The target is the toxin RelG from Actinomycetes, and the binder is a helical minibinder of 81 residues. All structures and effects described here come from computational prediction rather than measurement, and real binding may differ.

Target sequence: MTSNEPYQVRFQSAARRAISQRLPESVAAAVLEFCAGTLAANPYRVGRCLFGPLTGCHGARRGTYRIIYRIEENTHTVHVLDVDHRADIYRSS

Starting binder: SEYVDPEIVDQVFLAPQMEAADDEMFEAIKEAYEEYMAAGKKRRTLWRLLSRLYDYMKEAEDLIDPEFLKQLKDFIDEIRV

Folding the sequences together gives this model.
Amino acid sequence: MTSNEPYQVRFQSAARRAISQRLPESVAAAVLEFCAGTLAANPYRVGRCLFGPLTGCHGARRGTYRIIYRIEENTHTVHVLDVDHRADIYRSS
Amino acid sequence: SEYVDPEIVDQVFLAPQMEAADDEMFEAIKEAYEEYMAAGKKRRTLWRLLSRLYDYMKEAEDLIDPEFLKQLKDFIDEIRV
């Protein structure tokens, strides 16, 4: 039987840091509202299954910010791994 | 070298899948990754697939972070055979 209950949402350290320290306050509030709302309600609908090095994760893009998360069905929990607006994928240059 | 460091390849595909403007672009990125993996992970194949992907993403550049597109182009030029 599929549960209609919202998923529990937990933030890993990188995501907590972004929300509390790096993101502008209004954006952090929007991220939290998204996570508590539509992400918790249906984490399969709001994002995409990632691939390659991010296999097992999901990603949702909201404007210039994006959320990487993993769904744990055994505990009905969404683990928010990172919240970021930009990544320098070639920093070693 | 005939090959690119697997850790670098992983990093190269990490950002494009997050920068995809829509599901069609996301699927194009995924297909490029899967073709590269299936074709023996050759540097020449990677260069070809990323060049094609860059041209595709460039057509929608207003929806893509310009710094990402610049970094991708620089990488493509770096691995050019």
């Amino acid at each position: 039987m599929t549960s209609n209950e919202p998923y529990q949402v937990r933030f890993q350290s990188a995501a907590r840091r972004a929300i509390s320290q790096r993101l502008p306050e209004s954006v952090a509030a929007a991220v939290l509202e998204f996570c508590a709302g539509t992400l918790a309600a249906n984490p399969y609908r709001v994002g995409r299954c990632l691939f390659g090095p991010l296999t097992g994760c999901h990603g949702a893009r909201r404007g210039t910010y994006r959320i990487i998360y993993r769904i744990e069905e055994n505990t009905h929990t969404v683990h928010v791994l990172d919240v970021d607006h930009r990544a320098d994928i070639y920093r070693s240059s | 070298s005939e090959y690119v460091d697997p850790e670098i390849v992983d990093q190269v595909f990490l950002a494009p899948q997050m920068e995809a403007a829509d599901d069609e672009m996301f699927e194009a990125i995924k297909e490029a990754y899967e073709e590269y993996m299936a074709a023996g992970k050759k540097r020449r194949t990677l260069w070809r697939l990323l060049s094609r992907l860059y041209d595709y993403m460039k057509e929608a550049e207003d929806l893509i972070d310009p710094e990402f597109l610049k970094q991708l182009k620089d990488f493509i030029d770096e691995i050019r055979v």

The site on the target combines a loop from R48 to L54, strand residues G59 to R61 and R66 to I68, and a tail from R86 to S92. It mixes arginines with hydrophobic side chains such as L50, F51, I68, I89 and Y90. In the starting design, the binder's first helix reaches all three regions, its second lies against the loop, and its fourth meets the tail.

## Variant 1: position 11

The first swap is Q to R at position 11, in the binder's first helix, where glutamine only grazes the target's I89. It is predicted to boost binding and is kept. The arginine makes just a glancing contact with the target's S92. Its length may help it reach the tail, but so faint a contact does not explain the gain.

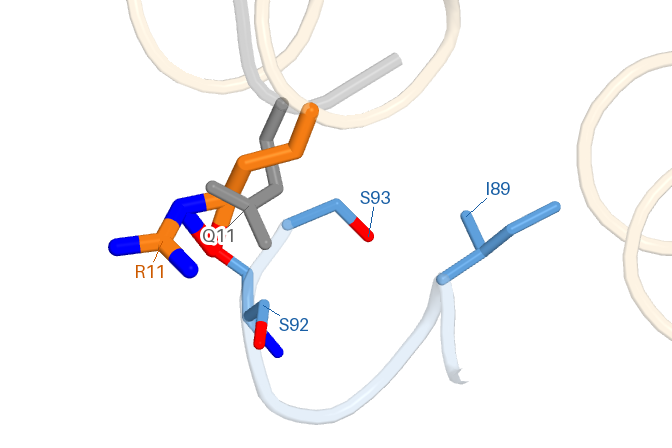
Q to R at position 11, near target residues I89, S92 and S93, with the old side chain gray, the new one orange and the target blue. Here and below, any dashes link polar atoms that lie close in one sampled model; the discussion ignores those that don't recur across predictions.

## Variant 2: position 71

Q to E at position 71 alters a fourth-helix residue that rests on the target's I89 and hydrogen bonds to its backbone. This is predicted to diminish binding sharply, and the swap is dropped. The variant cannot be placed reliably on the target. Glutamate lacks the amide's hydrogen bond donor and may fit poorly at this reach, though that is a guess without a dependable structure.

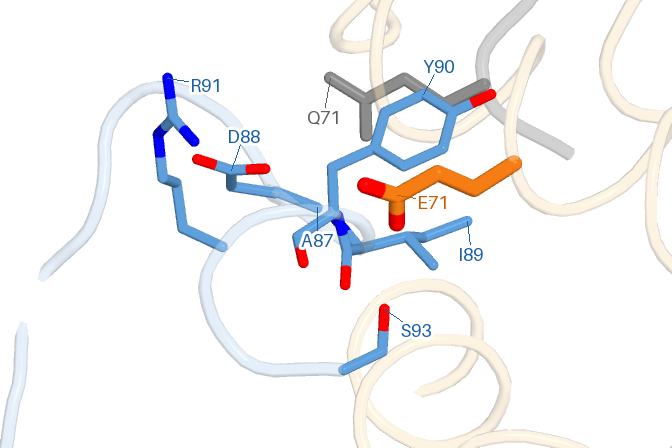
Q to E at position 71, laid onto the earlier design's pose, with target residues including D88, I89 and Y90.

## Variant 3: position 19

The binder's E19, in the first helix, forms a salt bridge with the target's R66, lies against A87 and hydrogen bonds to R61 through its own backbone. Swapping E to H at position 19 is predicted to diminish binding, so glutamate stays. Histidine retains only the A87 contact, and the binder's Q71 loses its bond to the target's I89. A mostly neutral ring is probably a poor substitute for an acid among arginines.

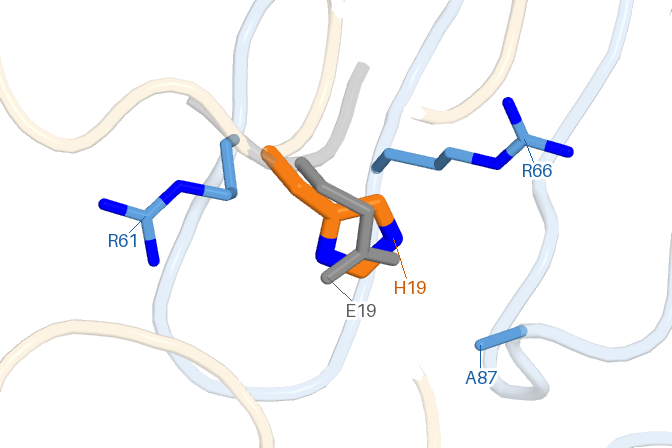
E to H at position 19, with target residues R61, R66 and A87.

## Variant 4: position 19

E to D at position 19 keeps the negative charge but shortens the side chain that pairs with the target's R66 and touches A87. The swap is predicted to diminish binding greatly and is discarded. No trustworthy bound arrangement emerges. Charge alone seems insufficient, perhaps because the carboxylate needs glutamate's extra carbon to reach its partner.

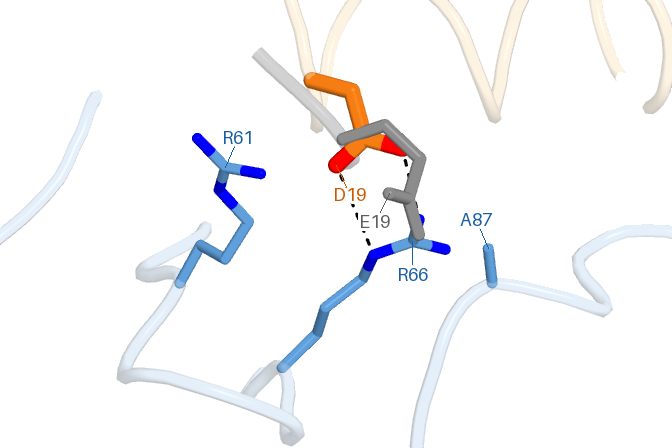
E to D at position 19, with target residues R61, R66 and A87.

## Variant 5: positions 26 and 27

Two swaps come together in the second helix, F to M at position 26 and E to K at position 27. The phenylalanine sits against the target's R48, L50 and F51, while the glutamate has no lasting target contact. The pair is predicted to leave binding about the same, and neither is adopted.

Methionine keeps R48 and F51 but misses L50, and the lysine finds no steady partner. Elsewhere, the binder's M18 trades the target's L50 for A60, and the binder's R11 settles against I89. The binder's E19 and L63 lose contacts with the target's A87 and R61, respectively. These shifts may offset one another.

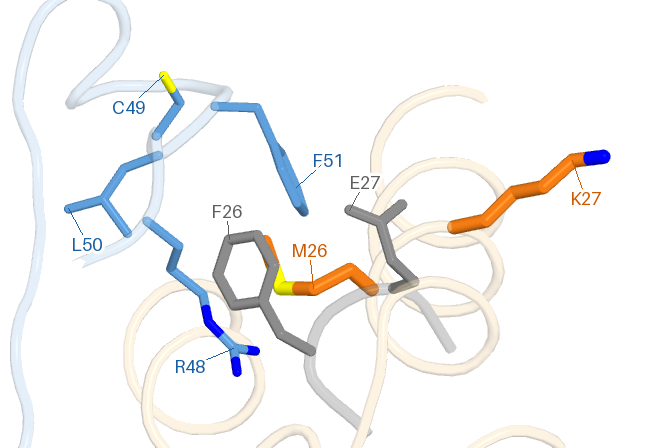
F to M at position 26 and E to K at position 27, with target residues R48, C49, L50 and F51.

## Variant 6: position 19

With E to I at position 19, a branched hydrocarbon replaces the acid that contacts the target's R66 and A87. This is predicted to diminish binding severely, and E19 is retained. The complex is too uncertain to read contacts from, but isoleucine can form no salt bridge and probably suits these polar surroundings badly.

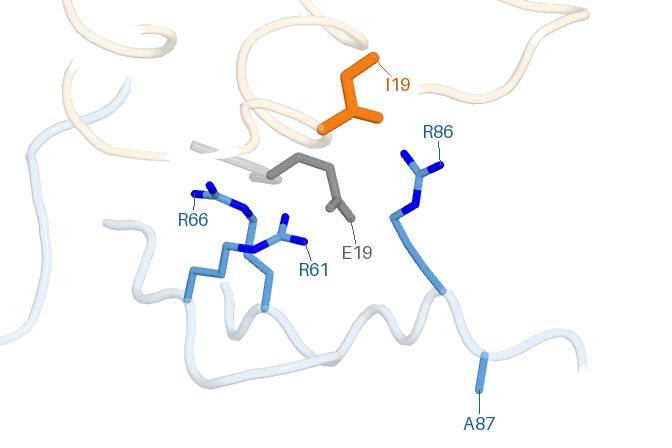
E to I at position 19, with target residues R61, R66, R86 and A87.

## Variant 7: positions 16 and 75

This variant combines P to M at position 16, in the first helix, with F to M at position 75, in the fourth. The proline has no stable target contact, and the phenylalanine only brushes the target's Y90. Together the swaps are predicted to boost binding, and both carry forward.

M16 still makes no steady contact, while M75 lies against Y90 and hydrogen bonds to it through the binder's backbone. The binder's E19 gains a bond to the backbone of the target's A87, and its Q71 engages the target's D88. Methionine's flexibility may let the tail settle closer, or removing proline may steady the helix. Neither swap can take the credit alone.

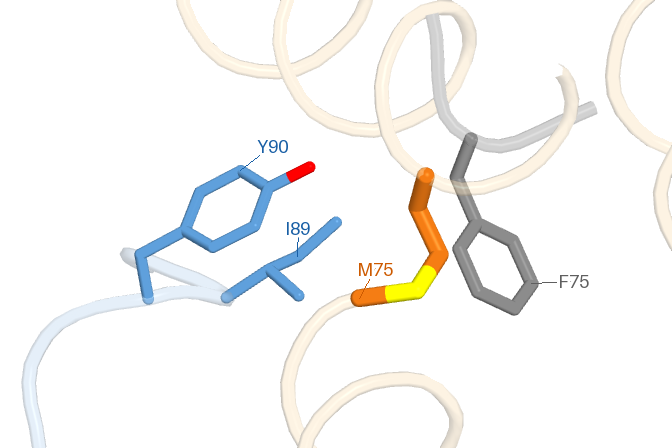
F to M at position 75, with target residues I89 and Y90.

## Variant 8: positions 17 and 23

Here the swaps are Q to W at position 17, in the first helix, and D to E at position 23, in the second. The glutamine lies on the target's L50 and F51 and hydrogen bonds to the F51 backbone. The aspartate forms a salt bridge with the target's R48. The combination is predicted to diminish binding steeply and is set aside.

Tryptophan covers C49, L50 and F51 but loses the hydrogen bond, and E23 hardly reaches R48. The binder's L14 picks up the target's L50, but its M18 loses L50 and I68, and its E19 loses the R66 salt bridge. The larger side chains may push the first helix out of place, though their shares cannot be separated.

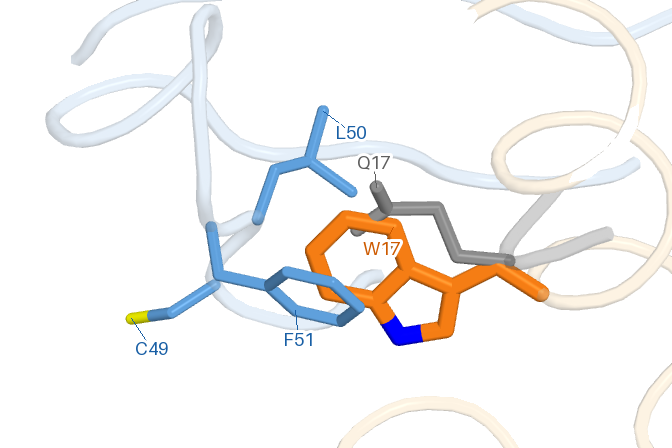
Q to W at position 17, with target residues C49, L50 and F51.

## Variant 9: position 20

A to G at position 20 removes a methyl group from the loop after the binder's first helix, where the backbone currently hydrogen bonds to the target's R48. It is predicted to diminish binding substantially, so alanine remains. Glycine's backbone bonds to the target's R61 instead, and the binder's Q71 loses its hydrogen bond to D88. These changes hardly account for so large a drop. Glycine may loosen the turn that positions the binder's E19 and D23.

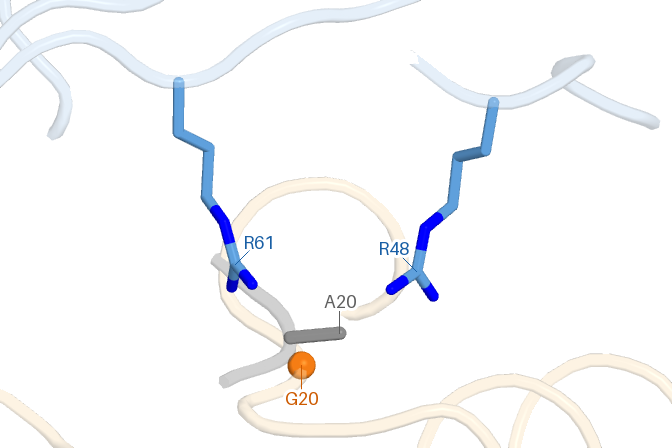
A to G at position 20, with target residues R48 and R61.

## Variant 10: position 71

The binder's Q71 now touches the target's D88, I89 and Y90, with hydrogen bonds to D88 and the I89 backbone. Q to D at position 71 is predicted to leave binding essentially unchanged and is not taken up. Aspartate rests on Y90 and bonds to it through the binder's backbone, although its charge lies near that of D88. An acid is thus tolerable here. The contrast with glutamate could reflect the shorter side chain or the swaps adopted since.

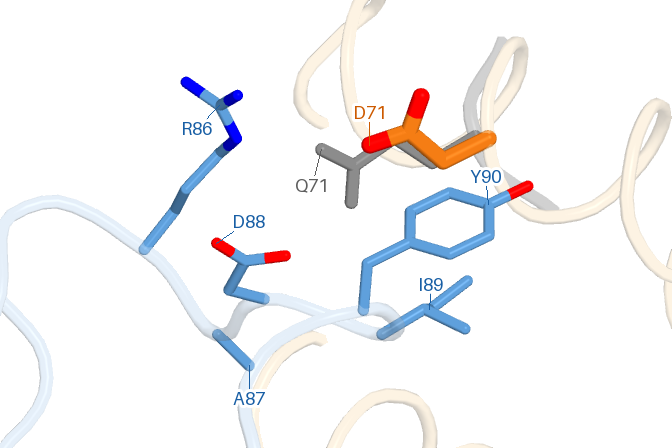
Q to D at position 71, with target residues including D88, I89 and Y90.

## Variant 11: position 26

F to M at position 26 returns on its own, replacing the ring that lies against the target's R48, L50 and F51. It is predicted to boost binding and joins the best design so far. Methionine keeps all three partners, so any advantage probably comes from a flexible chain fitting the same surface better. Variant 5 also carried K27 and lacked M16 and M75, and either difference could explain its neutral result.

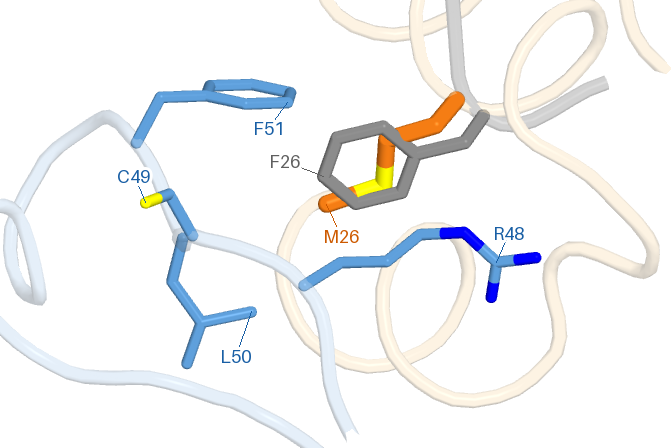
F to M at position 26, with target residues R48, C49, L50 and F51.

## Variant 12: position 71

Q to Y at position 71 puts an aromatic ring in place of the glutamine, which contacts and hydrogen bonds with the target's D88, I89 and Y90. The swap is predicted to diminish binding and is left behind. Tyrosine touches only Y90, which also gains contacts with the binder's A15, E19 and F68. Meanwhile the binder's R11 and V12 lose the target's I89, and its E19 loses the bond to A87. The ring appears to rearrange the tail at the cost of its hydrogen bonds.

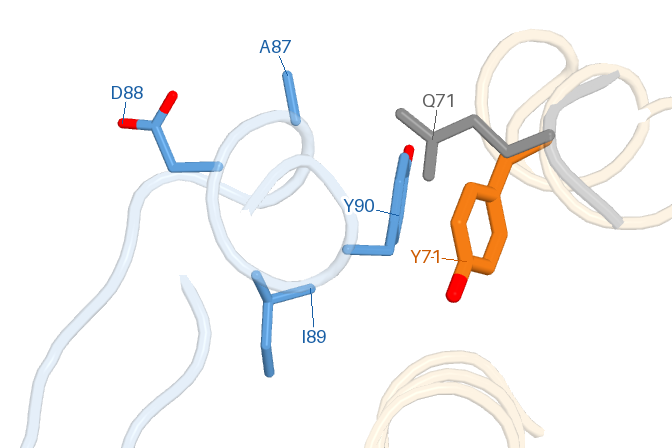
Q to Y at position 71, with target residues A87, D88, I89 and Y90.

## Variant 13: position 18

The binder's M18, in the first helix, nestles among the target's L50, G59, R66 and I68. Changing M to Q at position 18 is predicted to diminish binding, and methionine stays. Glutamine keeps only R66. The binder's M26 also loses the target's L50, although its R11 gains a hydrogen bond to S92. Glutamine is similar in length to methionine, so its polar amide is the likely mismatch in this largely hydrophobic hollow.

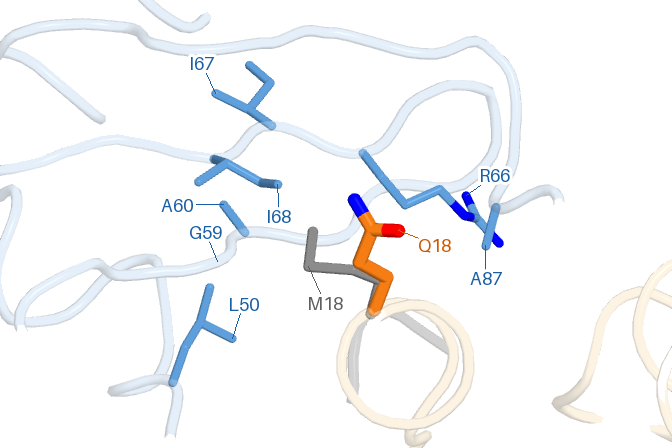
M to Q at position 18, with target residues including L50, G59, R66 and I68.

## Variant 14: positions 21 and 75

A to P at position 21 is paired with M to F at position 75. The alanine, in a binder loop, skims the target's R48 and R61, while the methionine rests on Y90 and bonds to it through the backbone. Binding is predicted to stay much the same, and the pair is not kept.

P21 makes a backbone hydrogen bond to R48, while F75 scarcely meets Y90. The binder's Q71 loses its bond to Y90, and its E78 gains one. Gains and losses may cancel, or position 75 may matter little by itself.

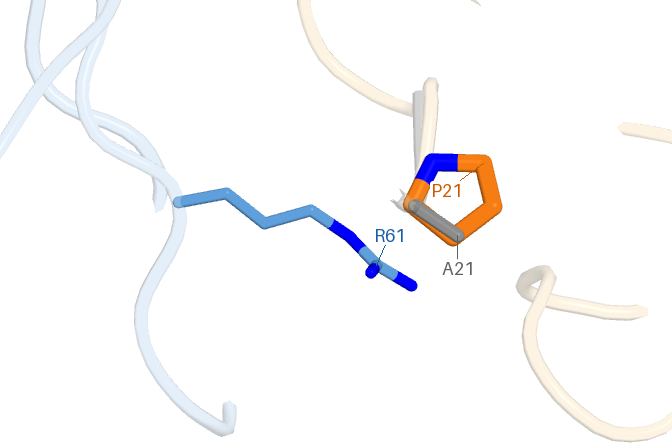
A to P at position 21, with target residue R61.

## Variant 15: position 72

L to R at position 72 changes a fourth-helix leucine that presses against the target's I89. This is predicted to diminish binding heavily, so leucine is retained. Arginine moves to the target's Y90, and the binder's V12, F68 and Q71 all lose interactions with I89. A long, charged side chain probably breaks up the hydrophobic cradle around that isoleucine.

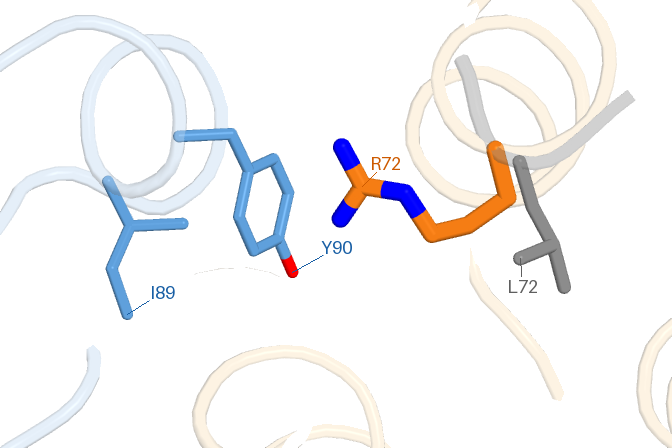
L to R at position 72, with target residues I89 and Y90.

## Variant 16: position 19

E to D at position 19 is now tried on the best design so far, where the glutamate bonds to the backbone of the target's A87 as well as contacting R61 and R66. It is again predicted to diminish binding greatly and is dropped.

Aspartate forms salt bridges with the target's R61 and R86 rather than R66. The tail contacts shift too: the binder's Q71 loses its bonds to D88 and Y90, and its L72 loses I89, despite new contacts with the target's A87 and R91. Which arginine is reached seems to matter more than simply having salt bridges.

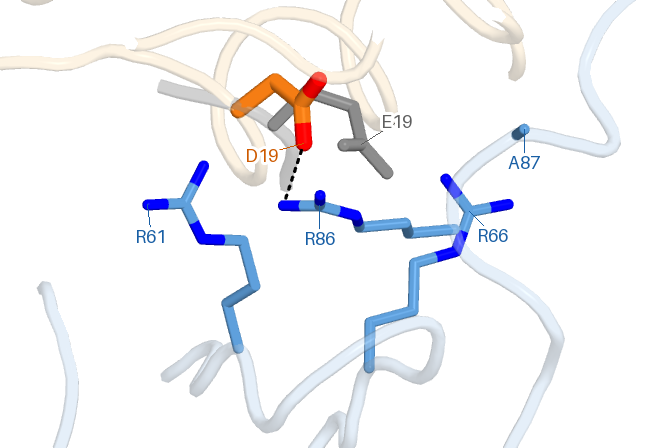
E to D at position 19, with target residues R61, R66, R86 and A87.

## The final design

The best design overall is variant 11, which carries Q to R at position 11, P to M at position 16, F to M at position 26 and F to M at position 75. It is predicted to bind far better than the starting design, and its interface is modelled with confidence.

Final binder: SEYVDPEIVDRVFLAMQMEAADDEMMEAIKEAYEEYMAAGKKRRTLWRLLSRLYDYMKEAEDLIDPEFLKQLKDMIDEIRV

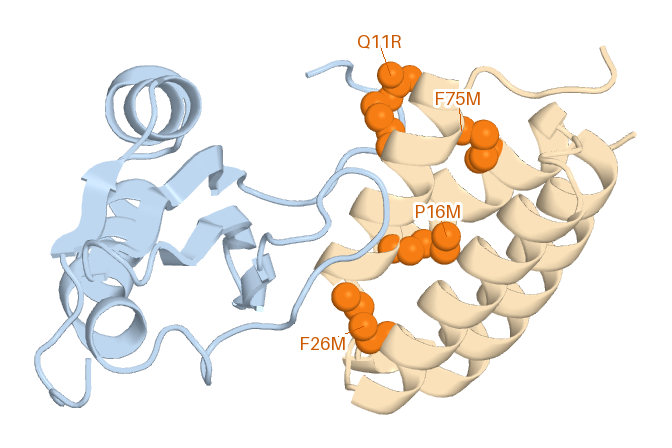
The final complex, with the target pale blue, the binder pale orange and the side chains that differ from the start as orange spheres.

## What this target wants

Over the target's strands, the predictions favor a hydrophobic side chain such as methionine at binder position 18 and glutamate at 19, long enough to pair with the target's R66. Aspartate, histidine and isoleucine at 19 are all expected to weaken binding, as is glycine in place of alanine at 20.

Along the target's loop, they favor methionine at binder position 26, with the binder's I29, K30 and Y33 also covering F51. The binder's Q17 and D23 supply a hydrogen bond and a salt bridge there, and enlarging both together is disfavored.

At the tail, the favored design surrounds the target's I89 with the binder's hydrophobic V12, F68 and L72, while arginine at 11 and glutamine at 71 bond to its backbone. Aspartate is tolerated at 71, but glutamate or tyrosine there, and arginine at 72, are predicted to weaken binding. Methionines at 16 and 75 are supported only as a pair. Overall, the predictions favor preserving hydrophobic packing and well-placed polar contacts over adding bulk or charge at their expense.